# Side-chain preferences of a minibinder against an archaeal ribonuclease PIN domain-containing protein

Target sequence: MPVLDTAALLHWPAERLKGCSVVTSQQDELRRLDESKWLFIESLDLNWRQVNPSQAIEAATKTGDISGLSQVDLEVLALAIEMKELLYTDDYRMQNVCRFLGLPFSGIVNKESASYWQWVLVCTGCRKTTEVEHQKNPDCDVCGSPTKVKKKRVSKS

Starting binder sequence: SYELLYIMLDRAGGDPDKLEIVALWWFLDQGMPPPDNPNYTVAQMYRRAAELRARYRAKRRAQQ

The two are predicted to dock like this:
Amino acid sequence: MPVLDTAALLHWPAERLKGCSVVTSQQDELRRLDESKWLFIESLDLNWRQVNPSQAIEAATKTGDISGLSQVDLEVLALAIEMKELLYTDDYRMQNVCRFLGLPFSGIVNKESASYWQWVLVCTGCRKTTEVEHQKNPDCDVCGSPTKVKKKRVSKS
Amino acid sequence: SYELLYIMLDRAGGDPDKLEIVALWWFLDQGMPPPDNPNYTVAQMYRRAAELRARYRAKRRAQQ
């Protein structure tokens, strides 16, 4: 069961999140970042764990990353250490600690910040995106192919 | 499939505001409006979710 940092909880679709392992301290962090999305995530069947961060603190001290990691980050690392599971994170400091320990890790997203979603139409032929303004999806005005409604992450401005 | 949605609604409990929030986010997550309101825009869904969150928050504060 992979271990997720908070960015994965914010960015991944529900089907990808189901059954993954997370730390209970992430609940307050999620509430601060997006409370309505937290209520959705709370309803998922996630494997919530409490964990002592001691092993993560020890490892991060040895790598020199300790000052750059929050308490929640250290608990996420500690869960990954305890479970010996894949950690999903884009934080290079968490990745460096995993590298030091020989723990597997993977990235989440291409450095996007927390954001919200809106619907867009995507052309199935040329991939042009436009705003959803109609009851029915029109054909693409460039190539004539059908369009599909998709959600698009929108950065905060 | 709706199977995950029904599991999530069951886990959400009985609060109708939370149930509607969970459903709204499900359709946002799937990239589609609810089938029974195909004209529901992304902006309308976010606005409704914010309204429900405010009511839910007020109920939680009253319990303190």

All structures described here are predicted, and every effect on binding is computed from them rather than measured.

## The binder's loop and the surrounding helices

The first mutant changes G to F at position 31, a binder loop residue that only grazes target W119, V149 and K151. It is predicted to bind far more loosely than the starting design, which remains the baseline. No reliable pose emerges, perhaps because the loop needs glycine's flexibility or lacks room for a large side chain.

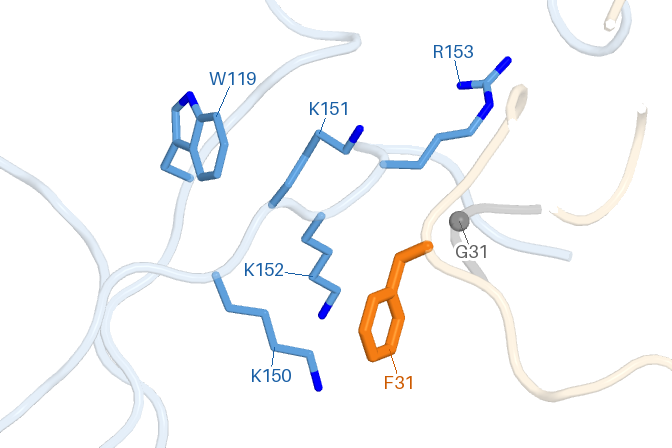
G to F at position 31 near target W119 and K151, with the old side chain gray, the new one orange and target residues blue. Throughout, dashed lines are the polar contacts of just the one model drawn; some don't hold up in repeat predictions, and the text doesn't count them.

In helix 3, Y to R at position 46 replaces a ring that brushes target Y116 and W117. Predicted binding is greatly enhanced, and this mutant becomes the baseline. The arginine just reaches target D34, so attraction to that acidic residue may contribute, although the contact is slight for so large a gain.

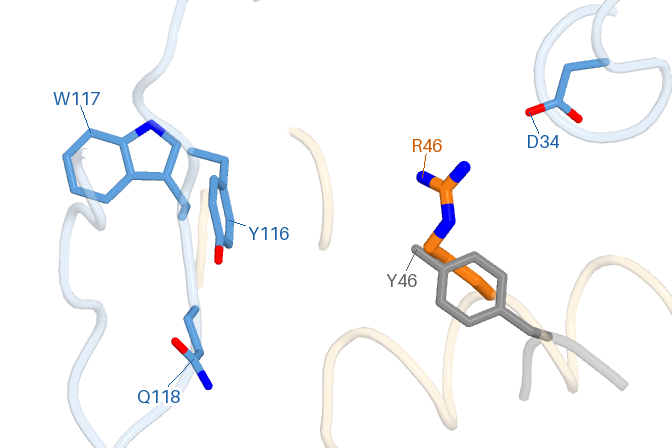
Y to R at position 46, with target D34, Y116 and W117.

L to T at position 4 alters a helix 1 residue that rests against target A14 and E15. The computed result is a major setback. Threonine only skims target E15 and K18, suggesting that this shorter, more polar side chain cannot cover the same surface.

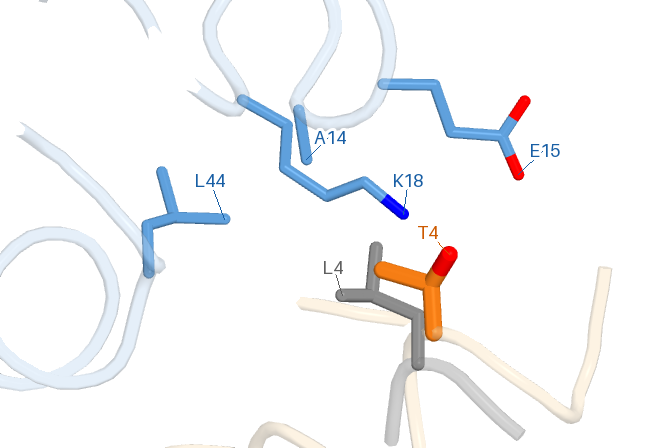
L to T at position 4, with target A14, E15 and K18.

V to R at position 22 replaces a helix 2 contact with target F40. The resulting binder is expected to grip far less firmly than the baseline. It cannot be placed with confidence, probably because a long, charged side chain fits poorly into a compact hydrophobic contact.

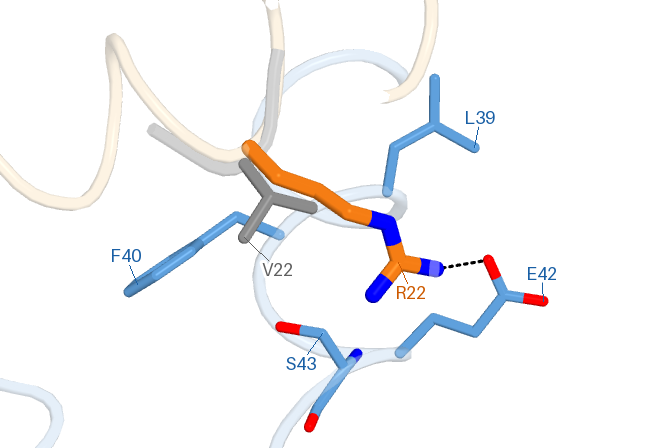
V to R at position 22, with target L39, F40 and S43.

One turn along, W to M at position 25 removes an indole that hydrogen-bonds to target S36 and lies against S36, K37 and F40. Modelled binding is much looser. Methionine touches the same residues but loses the hydrogen bond, and new bonds from the binder's G31 backbone to target W119 and from binder R53 to target S36 do not compensate. The broad ring, its hydrogen bond or both appear to matter.

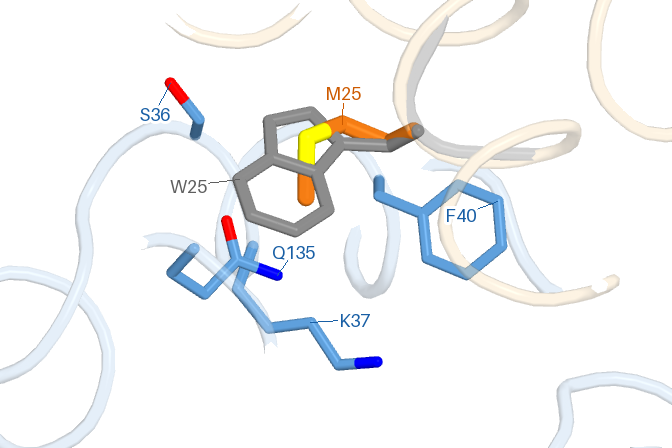
W to M at position 25, with target S36, K37 and F40.

R to D at position 57 reverses the charge of a helix 3 residue that forms a salt bridge with target E35. Predicted binding is essentially preserved, and the baseline stays. The aspartate sits near the like charge of E35, and binder R53 also loses its bridge to that residue, so these ion pairs probably contribute little.

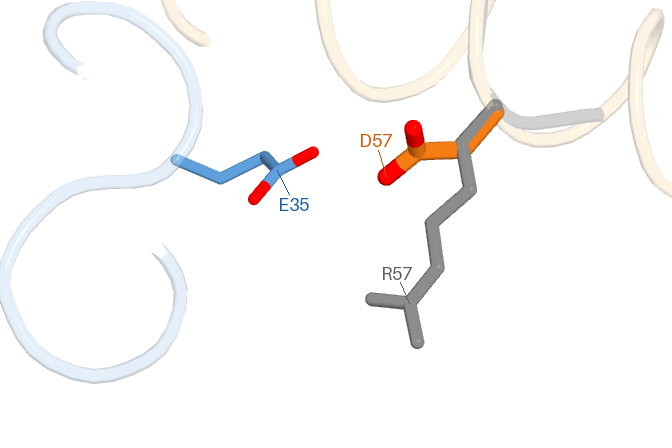
R to D at position 57, with target E35.

L to H at position 4 again replaces the leucine lying on target A14 and E15. The prediction is a severe setback. No dependable pose is found, and together with the threonine mutant this suggests a need for leucine's nonpolar bulk.

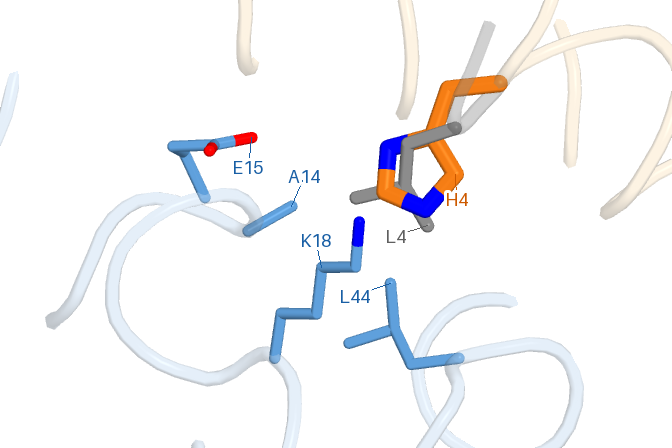
L to H at position 4, with target A14 and E15.

## Around target W119

P to A at position 33 removes a loop proline that leans on target W119. This yields a binder predicted to grip about as firmly as the baseline, which is retained. The pose shifts and alanine makes no lasting contact, implying that the proline's packing is dispensable.

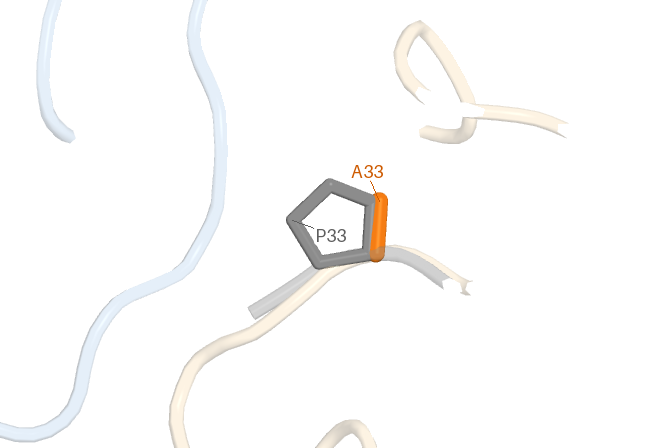
P to A at position 33, with no target residue near enough to draw.

T to Y at position 41 enlarges a loop residue that sits against target V132. The mutant is expected to bind much more loosely. Its placement is uncertain, possibly because an aromatic ring disturbs the approach to helix 3.

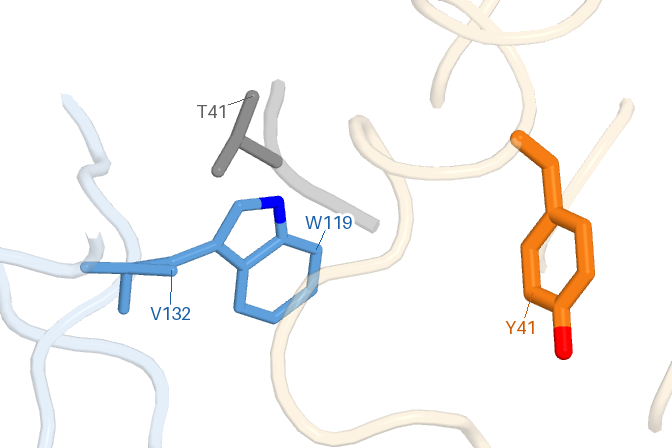
T to Y at position 41, with target W119 and V132.

Next door, V to L at position 42 lengthens a helix 3 side chain in contact with target W119. Computed binding is sharply diminished. Leucine holds no steady contact, and binder D29 stops packing against target A14. Both side chains are hydrophobic, so valine's compact shape may be what counts.

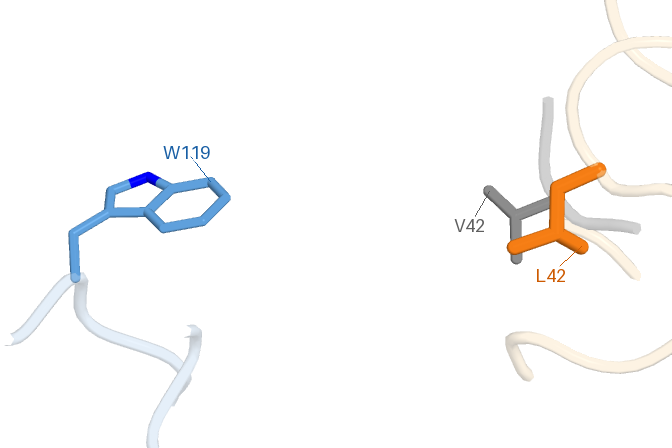
V to L at position 42, with target W119.

G to L at position 31 replaces the glycine that lightly touches target W119 and K151. This amounts to a large predicted setback. As with phenylalanine, no convincing pose results, which points to bulk or backbone restriction more than aromatic character.

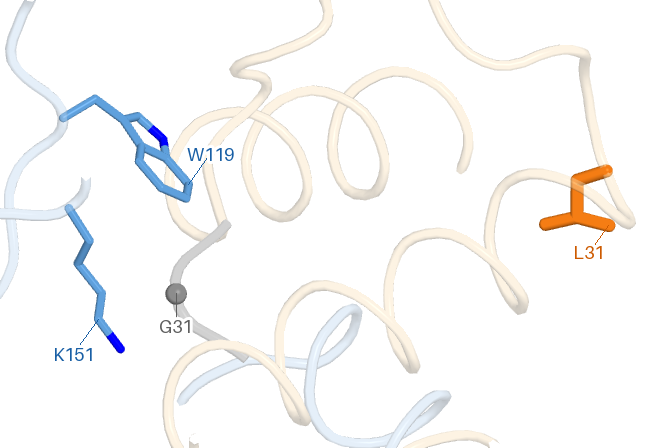
G to L at position 31, with target W119 and K151.

## Polar contacts along the helices

R to Q at position 53 neutralizes a helix 3 residue that packs against target E35 and S36 and forms a salt bridge with E35. The mutant is predicted to grip more firmly and becomes the baseline, retaining R46. Glutamine keeps the packing and hydrogen-bonds to E35, while binder D29 loses contact with target F40. A shorter, neutral partner seems to suit this site.

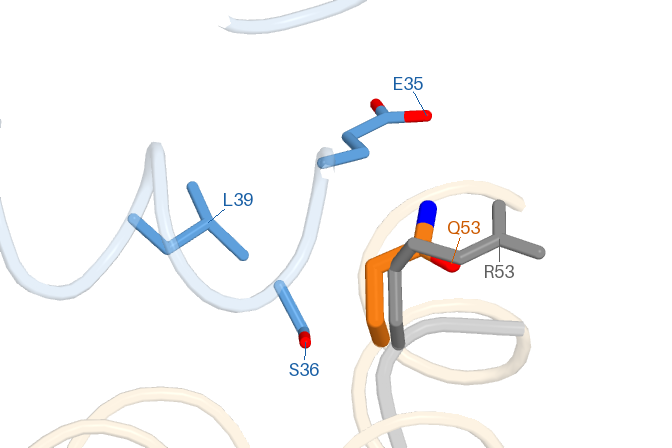
R to Q at position 53, with target E35, S36 and L39.

D to V at position 29 replaces a helix 2 residue that meets target P13 and A14 and hydrogen-bonds to the A14 backbone. Modelled binding is far looser. Valine lies against target P13 and F40 but cannot make that bond, the likely cause of the loss. Binder R11 also stops packing against target D45, and new contacts from binder W26 and Q53 to target A14 and L39, respectively, fail to compensate.

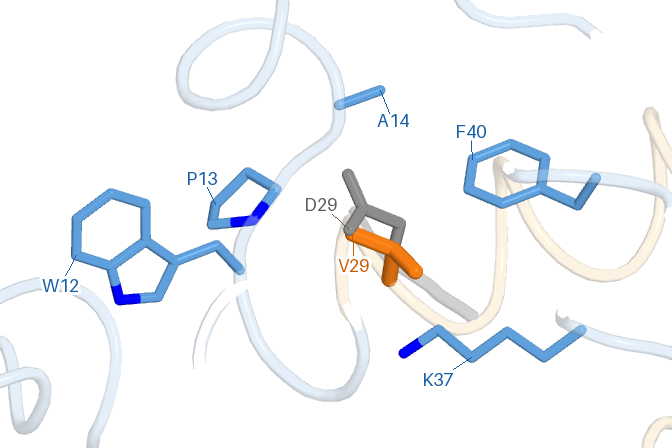
D to V at position 29, with target P13, A14 and F40.

In helix 1, R to K at position 11 changes a residue that hydrogen-bonds to the backbone of target S43 and L44 and rests on D45. Predicted binding is roughly preserved, and arginine stays. Lysine keeps the L44 bond and contacts S43, so another long, positive donor appears sufficient.

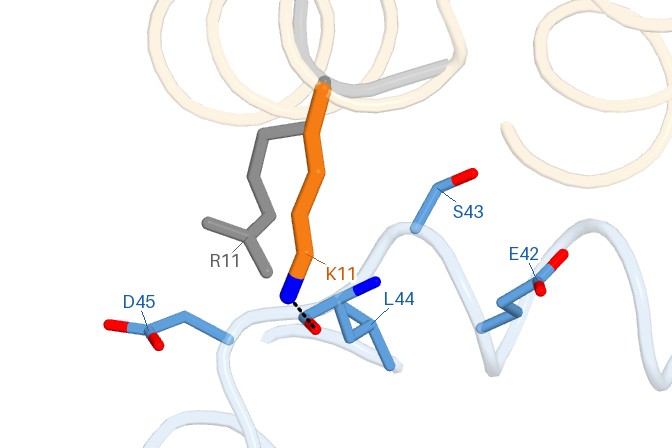
R to K at position 11, with target S43, L44 and D45.

I to E at position 7 puts a charge on a helix 1 site with no consistent target contact. The computed result is an improvement, carried forward in the baseline alongside R46 and Q53. Glutamate forms a salt bridge with target K18, plausibly extending the interface through a previously unused position.

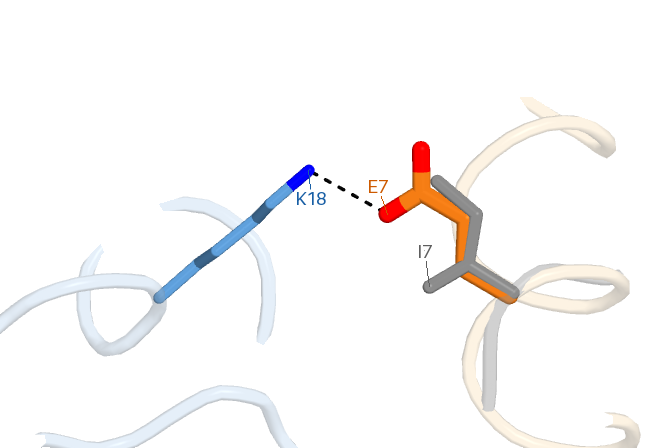
I to E at position 7, with target K18.

## The rim of the interface

L to V at position 28 shortens a helix 2 residue that has no stable target contact in the baseline. The mutant is expected to grip about as firmly and is not adopted. Valine likewise finds no partner, which probably explains the tolerance.

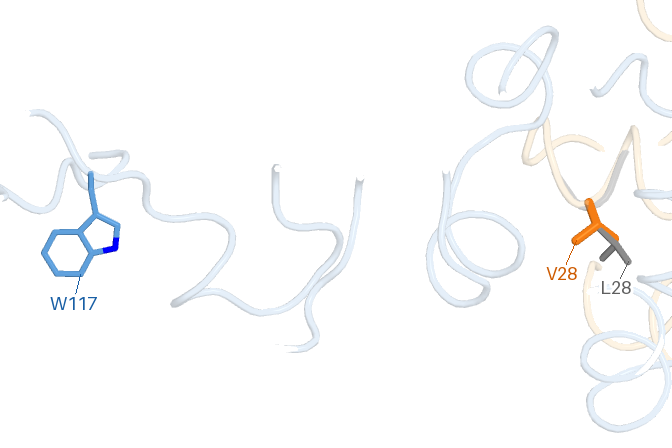
L to V at position 28, with target W117.

T to F at position 41 replaces a threonine that now only brushes target W119. The mutant is predicted to bind far more loosely. Phenylalanine gains no lasting contact and the pose shifts: binder W25 gains a bond to the target S36 backbone, but binder R46 loses a salt bridge with target D34, and binder Q53 parts from target E35. As with tyrosine, a ring here may unsettle helix 3.

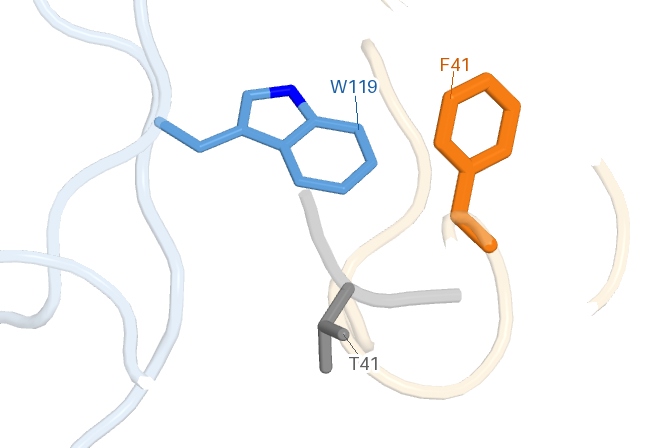
T to F at position 41, with target W119.

A to T at position 12 enlarges a helix 1 residue that just reaches target S43. Computed binding is greatly diminished. Threonine still only grazes S43, while binder W26 and Q30 gain contacts with target E15 and binder D29 forms a salt bridge with target K37. These contacts do not explain the loss.

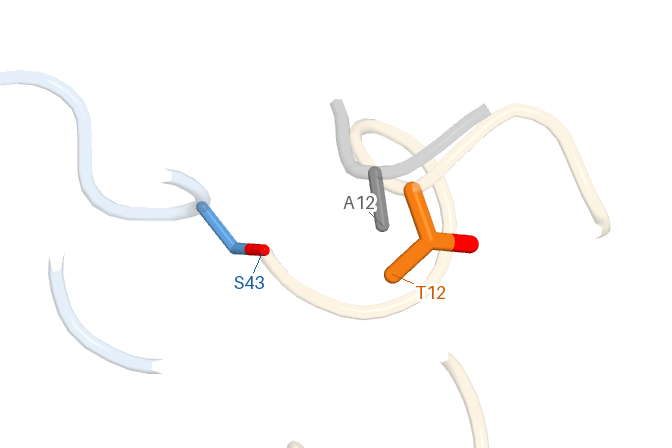
A to T at position 12, with target S43.

P to E at position 33 exchanges the proline on target W119 for an acid. The predicted change is neutral, and proline is kept. In a shifted pose, glutamate forms salt bridges with target R127 and K150, which may merely offset the lost packing and the cost of shedding water.

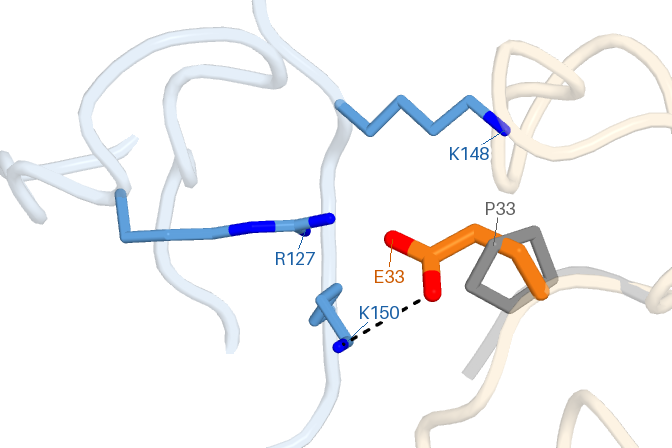
P to E at position 33, with target R127 and K150.

## The interface as a whole

The best design combines I to E at position 7, Y to R at position 46 and R to Q at position 53. It is predicted to bind far better than the start, through a confidently modelled interface.

Final binder sequence: SYELLYEMLDRAGGDPDKLEIVALWWFLDQGMPPPDNPNYTVAQMRRRAAELQARYRAKRRAQQ

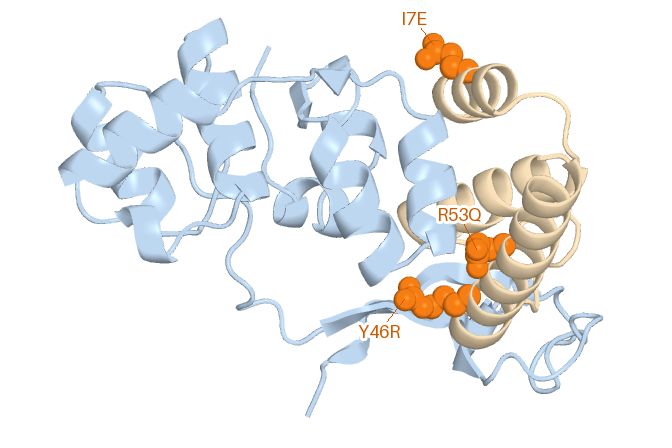
The final complex, with the target pale blue, the binder pale orange and side chains that differ from the start as orange spheres.

The predictions favor a hydrophobic face against the target stretch from S36 to L44, supplied by binder M8, I21, V22, W25 and Y56. Where this face is tested, they prefer compact valine at 22 and the broad, hydrogen-bonding tryptophan at 25. Near target A14, they favor leucine at binder position 4 and an aspartate at 29 that can bond to the target backbone.

Around this core, the favored polar partners are an acid at position 7 for target K18, arginine at 46 for target D34, a neutral amide at 53 for target E35, and arginine or lysine at 11 for the target L44 backbone. Binder positions 28, 33 and 57 tolerate the mutations tried, and an added salt bridge does not always improve predicted binding.

The predictions disfavor polar replacements at binder position 4, arginine at 22, methionine at 25 and valine at 29. They also argue against enlarging binder A12, G31, T41 or V42, where small residues appear to matter despite limited contact with the target.